Client: The target is a RusA family crossover junction endodeoxyribonuclease from Clostridia: MAKFKPSEPYKSGVRLITKWCFPRGKHQDGEYRTTKPDTDNLQKMLKDCMTALGFWSDDAFVASEICEKFWAEVSGIYIKVEML

The starting antibody Fv, numbered sequentially along each chain, is: VH: QVQLQQSDAELVKPGASVKISCKASGYTFTHLEIHWAKQKPEQGLEWIGYIWAKYGIIKYNEKFKGKATLTADKSSSTAYMQLNSLTSEDSAVYFCKRFASAHWGQGTTLTVSS VL: DIQMTQSPASLSVSVGETVTITCRASENIYYSLAWYQQKQGKSPQLLVYAASRLFDGVPSRFSGSGSGTQYSLKINSLQSEDFGSYYCQHYYFDVYTFGGGTRLEIK

This is the structural model for those sequences.
């Protein structure tokens, strides 16, 4: 997370795009995960981290979010920040 | 199980256009990106771009802007890549791949010949 | 954006040897790196993702490691079926760049 940080905090609105891919086990690959953890909890934790690391001075700058939660063969957290 | 089936090999003339398809099954097509890559004979892989049909989000590698156009047909669960103004430099195998998957399409060989 | 430098470009080795292939990124990619094996005429096959996570069904003689800008794929006790081409790919922050590849040939 620390090295995702721009050299200066974002000073205008941004779109935060996240894809949370969990190891699928018995679930169909690419299926939405509709069990805990909740997307709002995941996004809160991530935005708190990103604010503490200096991505922005206040997460109020995050004017737009896309958050998707999946079961997938290739698990991971995929993050993109777009300037608006 | 996830499967990506690409269209058959193409032999085309310089200056023409071609449209390569990638039909997805085993998951909900619109929910995840379809990526495209190019591999010239005896050369490495180059990422072309992706389309995320649910949001209409398309991203191109800068090198391929103007050369490639990515589209999707949600009703047929098919992604398309159109290549324009073909030259011999476009002769390659083109692959599609789903985001967050180990599955690649089988590849579509394009030969641009006069 | 982020360049990937893969080395060596080719390697001639014998069955049973241990091989290490490296990829260097021009910037920190935070473990957002995959390794692929490709046999001639075939689609790439995933070996490792997230720098060190072995994909299901891949033999345990394959392993990935690294952090920051430096990542490696190691093949212990090379088998005859391991000859072919190997590629790294980063997928950091919605950018997807392949390394130049490593051709692994029988000695």
């Amino acid at each position: 997370m620390a090295k995702f940080k721009p050299s200066e905090p974002y000073k205008s609105g941004v779109r935060l795009i996240t894809k949370w891919c969990f190891p699928r086990g018995k679930h169909q690959d690419g299926e939405y995960r509709t069990t805990k953890p909740d997307t709002d909890n995941l996004q809160k934790m991530l935005k708190d981290c990103m604010t503490a690391l200096g991505f922005w001075s206040d997460d109020a700058f995050v004017a737009s979010e896309i958050c998707e939660k999946f079961w997938a063969e290739v698990s991971g957290i995929y993050i993109k920040v777009e300037m608006l | 199980q996830v499967q990506l089936q690409q269209s058959d090999a193409e032999l085309v003339k310089p200056g023409a256009s071609v449209k390569i398809s990638c039909k997805a099954s085993g998951y909900t097509f619109t929910h995840l990106e379809i990526h495209w890559a190019k591999q010239k004979p005896e050369q490495g892989l180059e990422w072309i771009g992706y389309i995320w049909a649910k949001y209409g989000i398309i991203k191109y590698n800068e090198k391929f802007k103007g050369k490639a156009t990515l589209t999707a047909d949600k009703s047929s669960s098919t992604a398309y890549m159109q290549l324009n103004s073909l030259t011999s430099e476009d002769s390659a195998v083109y692959f599609c791949k789903r985001f967050a998957s180990a599955h690649w399409g089988q590849g579509t060989t394009l030969t641009v010949s006069s | 954006d982020i360049q990937m430098t893969q080395s060596p470009a080719s390697l001639s080795v014998s069955v049973g040897e241990t091989v290490t292939i490296t990829c260097r990124a021009s910037e920190n990619i935070y473990y957002s790196l995959a390794w692929y094996q490709q046999k001639q005429g075939k689609s790439p096959q995933l070996l490792v993702y997230a720098a060190s996570r072995l994909f299901d069904g891949v033999p345990s003689r394959f392993s990935g490691s690294g952090s920051g800008t430096q990542y490696s794929l190691k093949i212990n006790s090379l088998q005859s079926e391991d000859f072919g081409s190997y590629y790294c790919q980063h997928y950091y922050f919605d950018v997807y760049t392949f390394g130049g590849g490593t051709r692994l040939e029988i000695k």

Consultant: All structures and binding effects here are evaluated by computer, not measured.

Client: Predicted binding after L:E27D in light-chain CDR-L1: up, down or flat?

Consultant: Flat. Neither glutamate nor the shorter aspartate makes steady contact with the target, and the charge is unchanged. The baseline, our best design so far, remains the starting Fv.

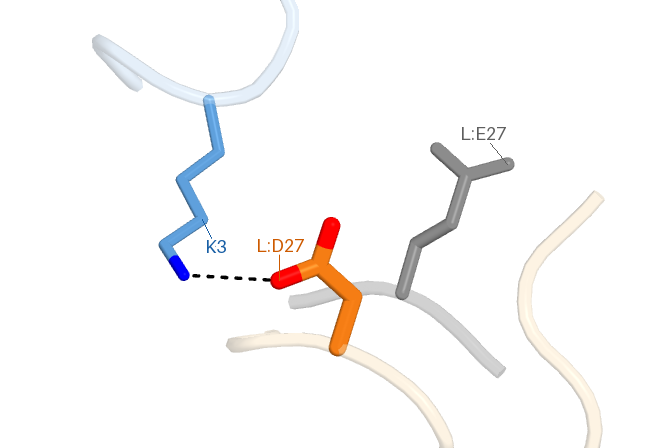
L:E27D near target K3, with the old side chain gray, the new one orange and the target's residues blue. Dashes in these pictures mark polar contacts in a single prediction; the discussion ignores those that don't recur across predictions.

Client: We are deciding which designs to keep. Should the heavy-chain mutant H:Y50R bind worse than the baseline?

Consultant: Yes, it is predicted to be worse. This CDR-H2 tyrosine only grazes target K80. Arginine packs against and hydrogen-bonds to target Y78, but brings a positive charge close to K80, and repulsion may outweigh the gain.

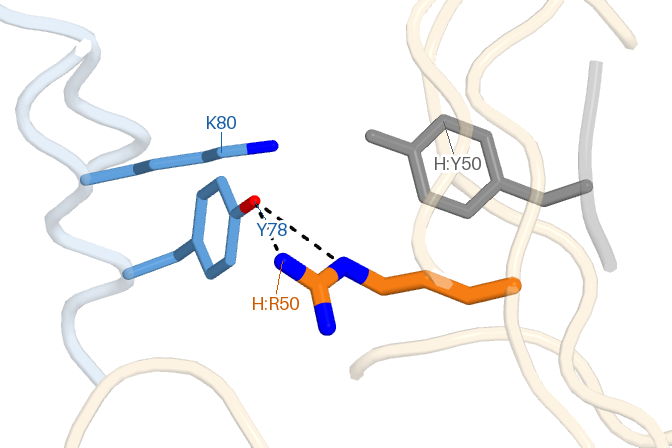
H:Y50R with target Y78 and K80.

Client: Does L:F55L disrupt association with the target?

Consultant: No, predicted association is about the same. Both side chains rest against target E73, so this CDR-L2 contact seems not to need a ring. The baseline keeps phenylalanine.

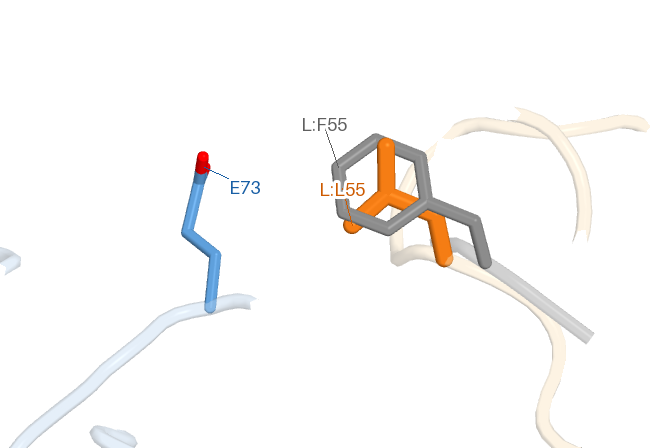
L:F55L beside target E73.

Client: If H:W52Q were made, would binding suffer?

Consultant: Yes, predicted binding falls sharply. The CDR-H2 tryptophan lies across target strand residues I17, K19, I66 and E68. The mutant has no reliable pose to inspect, but a small polar amide probably cannot replace that broad surface.

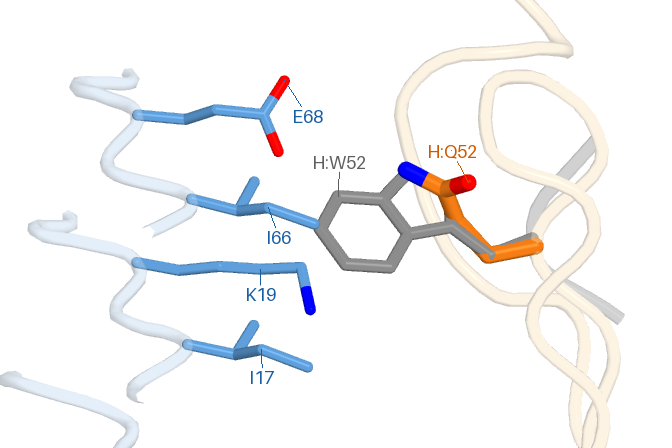
H:W52Q with target I17, K19, I66 and E68.

Client: And predicted binding after H:Y55H: up, down or flat?

Consultant: Down. The CDR-H2 tyrosine packs on target I66 and E68 and hydrogen-bonds to E68. Histidine keeps the bond and the I66 contact but loses the packing on E68, suggesting that ring fit matters too.

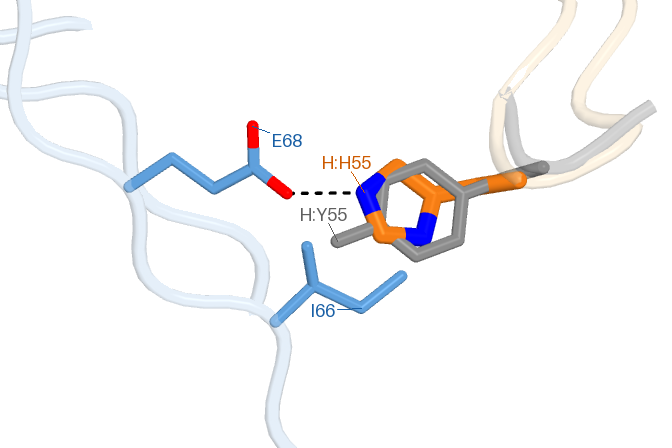
H:Y55H with target I66 and E68.

Client: Should a mutant combining L:N28K, L:Y92W and L:F93V bind worse than the baseline?

Consultant: Yes, the prediction is worse. In CDR-L3, L:W92 keeps target F4 and adds I79, but loses tyrosine's hydrogen bond to the K3 backbone. The shorter L:V93 holds F4 and I79 but no longer reaches V81. CDR-L1 position 28 only brushes the target either way. Either CDR-L3 loss could matter, but their effects cannot be separated.

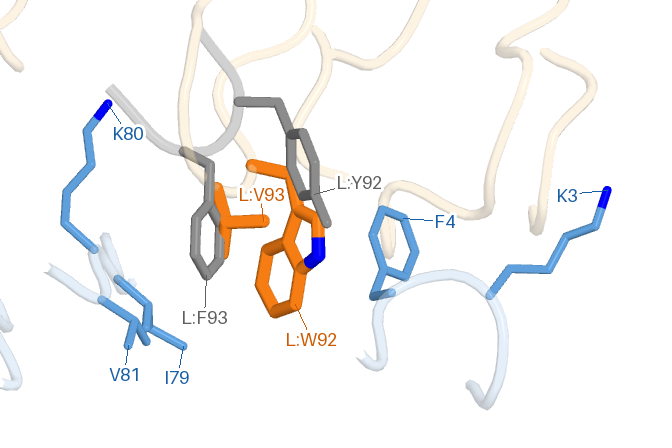
L:F93V and L:Y92W with target K3, F4, I79, K80 and V81.

Client: Do H:Y55W, H:A100Y and L:Y92W together disrupt association?

Consultant: Yes, severely, in the prediction. H:W55 keeps target I66 but loses E68, and L:W92 again lacks the bond to K3. In CDR-H3, H:Y100 packs on target K19, C21 and Y78, but alanine's backbone hydrogen bond with V74 disappears. Larger rings may displace these polar contacts, though no single mutation can be blamed.

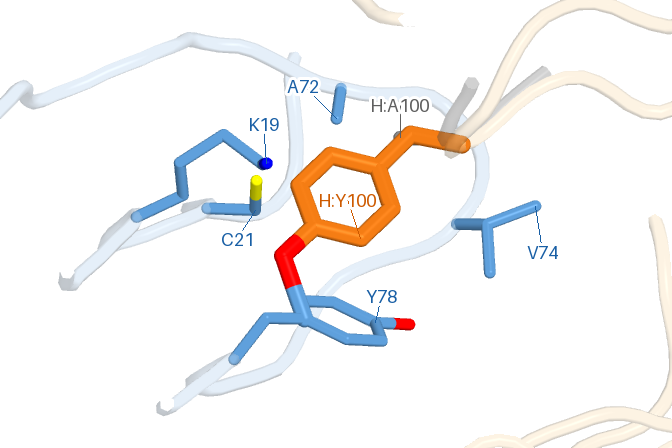
H:A100Y with target K19, C21, A72, V74 and Y78.

Client: Would binding suffer with H:A102Y?

Consultant: Yes, it is expected to. This CDR-H3 alanine hydrogen-bonds through its backbone to target E73. Tyrosine replaces that bond with packing, and H:R98 loses some contact with target D29. The ring may be too bulky for the loop to sit closely.

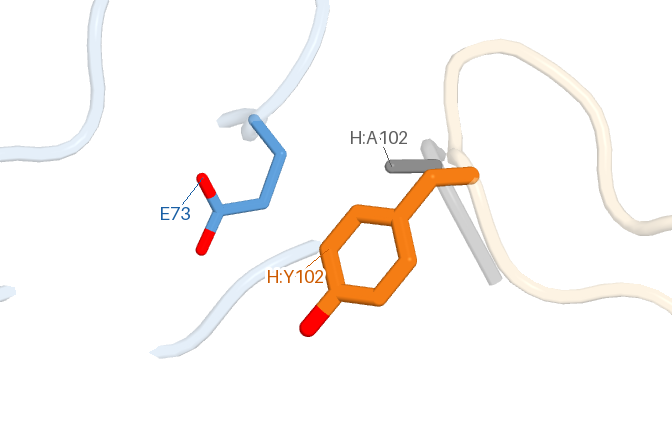
H:A102Y beside target E73.

Client: Up, down or flat for predicted binding with H:R98N, L:Y30K and L:Y91F?

Consultant: Down. In CDR-H3, neutral H:N98 gives up arginine's salt bridge, hydrogen bond and packing with target D29. In CDR-L3, L:F91 loses tyrosine's contact with target Y78. In CDR-L1, L:K30 keeps the packing on target K3 and adds a backbone hydrogen bond. The lost charge pair is a plausible cause, but it is not isolated.

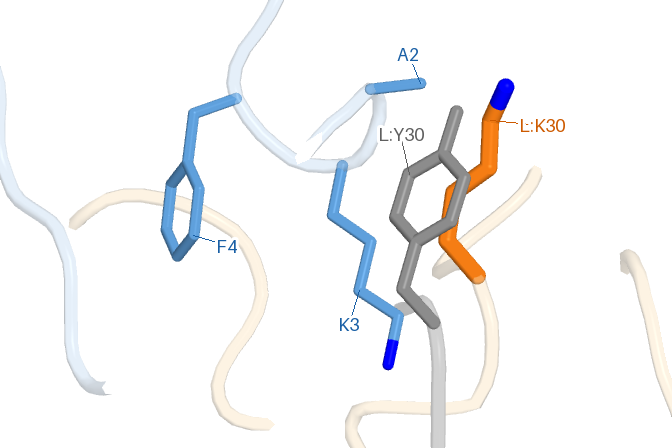
L:Y30K with target A2, K3 and F4.

Client: Should we expect H:H31Y, H:W52F and H:R98N together to bind worse than the baseline?

Consultant: Yes, far worse, with no trustworthy predicted pose. The mutations alter the CDR-H1 histidine resting on target Y32, shrink the tryptophan spanning the strands and remove the charge paired with D29. The result fits a need for tryptophan, without singling it out.

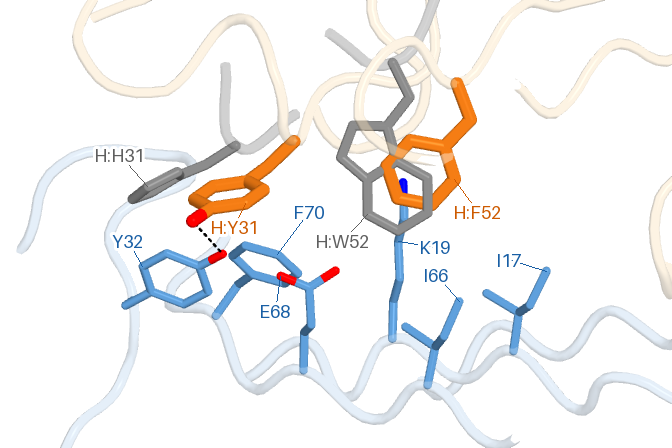
H:W52F and H:H31Y with target I17, K19, Y32, I66, E68 and F70.

Client: Does H:F99L disrupt association?

Consultant: No, predicted association improves, and this mutant becomes the baseline. The CDR-H3 phenylalanine packs on target K19, C21 and Y78. Leucine keeps K19 and Y78, while H:A100 takes over C21, so a smaller hydrophobic side chain may let the loop settle better. H:H31 gains contacts with target G30 and F70 and H:R98 loses some with D29, but similar shifts occur in poorer mutants.

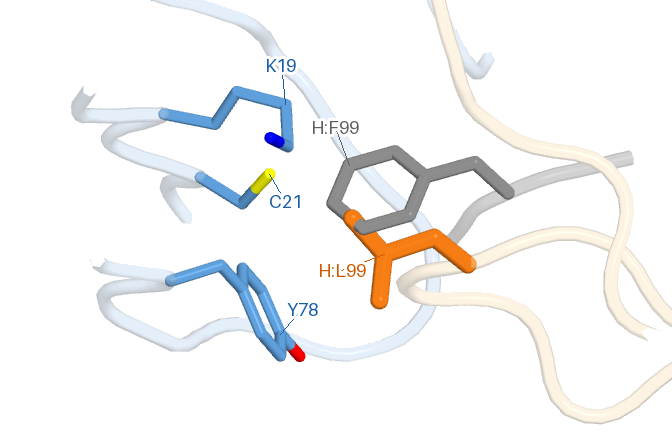
H:F99L with target K19, C21 and Y78.

Client: If H:Y50R, H:K59R and L:F93P were added, would binding suffer?

Consultant: Yes, heavily, according to the prediction. In this baseline L:F93 sits among target M1, F4, M50, F55 and I79, whereas proline only skims I79. H:R50 again puts positive charge near target K80, and L:D94 loses its salt bridge to that lysine. In CDR-H2, H:K59 hardly meets K80 and arginine makes no steady contact. Lost hydrophobic packing and repulsion could both contribute.

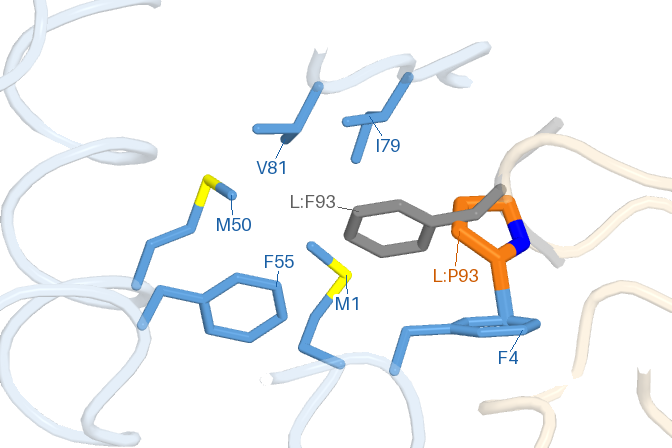
L:F93P with target M1, F4, M50, F55, I79 and V81.

Client: Predicted binding after L:F93M: up, down or flat?

Consultant: Up, making this the new baseline. Methionine keeps target F55 and I79, adds V81 and lets go of M1, F4 and M50, while H:W52 slips off target I66. A long, flexible hydrophobic chain may fit here better than a ring, although the contacts alone do not explain the gain.

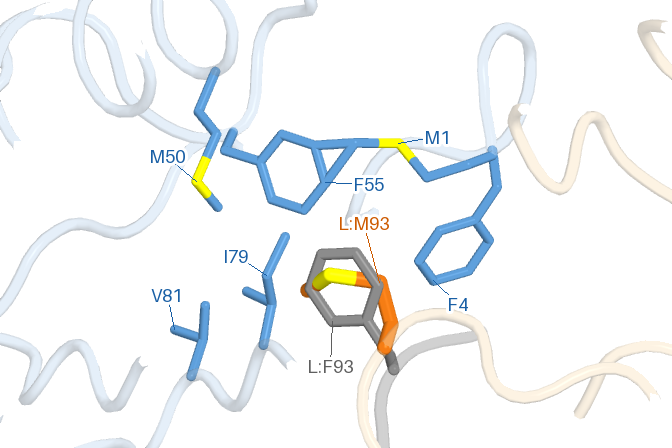
L:F93M with target M1, F4, M50, F55, I79 and V81.

Client: Should the mutant adding H:E33D, H:A102S and L:S32N bind worse than that baseline?

Consultant: No, it should bind better, and all three carry forward. In CDR-H1, the shorter H:D33 preserves the salt bridge to target K19. H:S102 keeps the backbone bond to target E73 and adds a side-chain hydrogen bond, as a small hydroxyl can. In CDR-L1, L:N32 just reaches target I77, where serine had no steady contact. H:W52 regains I66, while H:K54 loses its salt bridge to E68. The serine bond may help, but the credit belongs to the set.

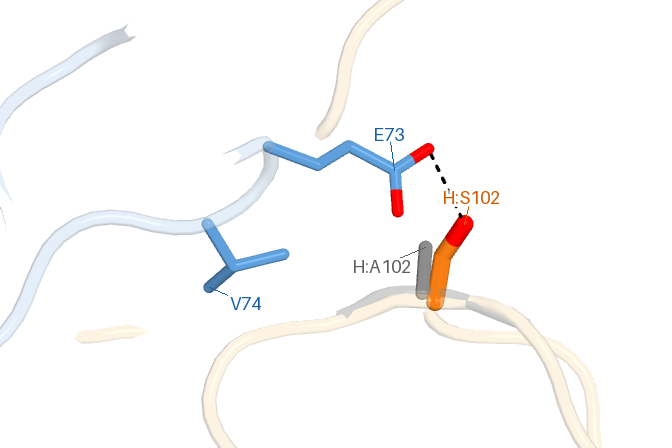
H:A102S with target E73 and V74.

Client: Does L:N32R disrupt association?

Consultant: Yes, the predicted disruption is large. Arginine turns the faint touch on target I77 into a hydrogen bond with its backbone, and H:K54 recovers its salt bridge. However, H:A100 loses its packing on target C21 and its backbone bond with V74. The long side chain may push CDR-H3 out of place.

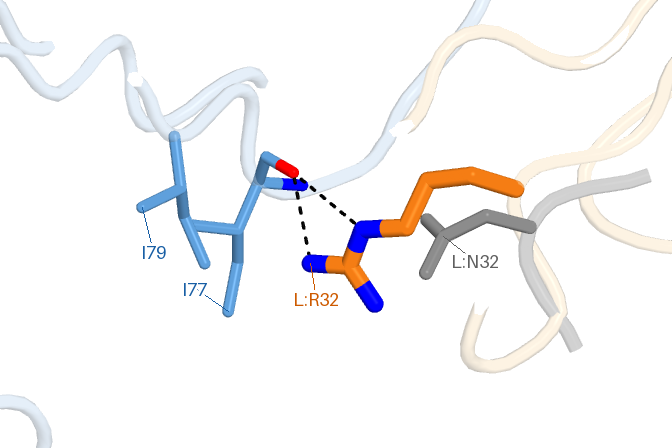
L:N32R with target I77 and I79.

Client: If H:S101N were made, would binding suffer?

Consultant: Yes, predicted binding drops steeply. This CDR-H3 serine hydrogen-bonds to target E73. Asparagine instead bonds to and packs on target Y78, and neighbouring H:A100 loses C21, V74 and Y78. The larger side chain seems to reseat the loop.

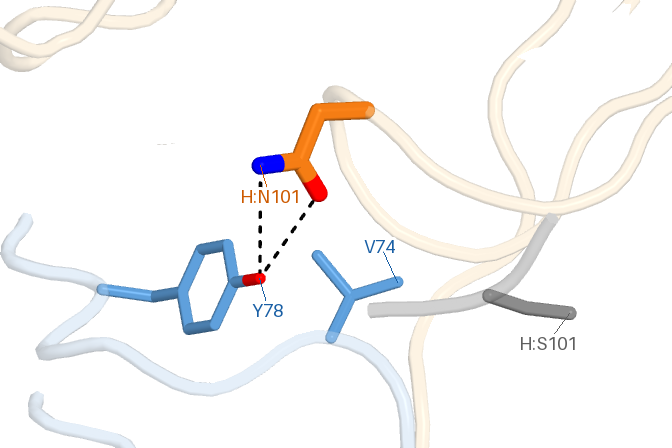
H:S101N with target V74 and Y78, the old binder overlaid on the new pose.

Client: Which design comes out best overall?

Consultant: The one carrying H:E33D, H:F99L, H:A102S, L:S32N and L:F93M. It is predicted to bind far better than the start, with a confidently modelled interface: VH: QVQLQQSDAELVKPGASVKISCKASGYTFTHLDIHWAKQKPEQGLEWIGYIWAKYGIIKYNEKFKGKATLTADKSSSTAYMQLNSLTSEDSAVYFCKRLASSHWGQGTTLTVSS VL: DIQMTQSPASLSVSVGETVTITCRASENIYYNLAWYQQKQGKSPQLLVYAASRLFDGVPSRFSGSGSGTQYSLKINSLQSEDFGSYYCQHYYMDVYTFGGGTRLEIK

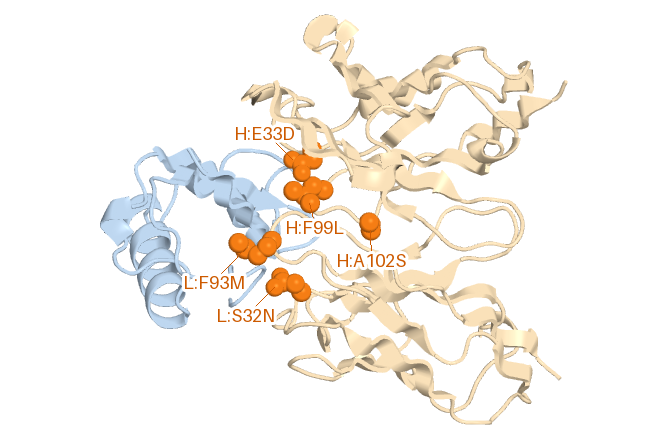
The final complex, with the target pale blue, the binder pale orange and side chains that differ from the start as orange spheres.

Client: What does this target want from a binder?

Consultant: The predictions favor broad aromatic cover of the target's strands: H:W52 over I17, K19, I66 and E68, with H:Y55 packing on and bonding to E68. They favor a compact CDR-H3, with hydrophobic H:L99 against K19 and Y78, and small residues at H:100 to H:102 holding V74 and E73 through hydrogen bonds. Flexible, hydrophobic L:M93 suits target F55, I79 and V81, flanked by L:Y91 on Y78 and L:Y92 on the N-terminus. The best design also pairs H:D33, H:R98 and L:D94 with the oppositely charged K19, D29 and K80, though none is tested alone.

The predictions argue against shrinking H:W52, placing arginine at H:50 near K80 or at L:32, and adding bulk at H:101 or H:102. A new contact tends not to pay when CDR-H3 loses its hydrogen bonds to target E73 or V74.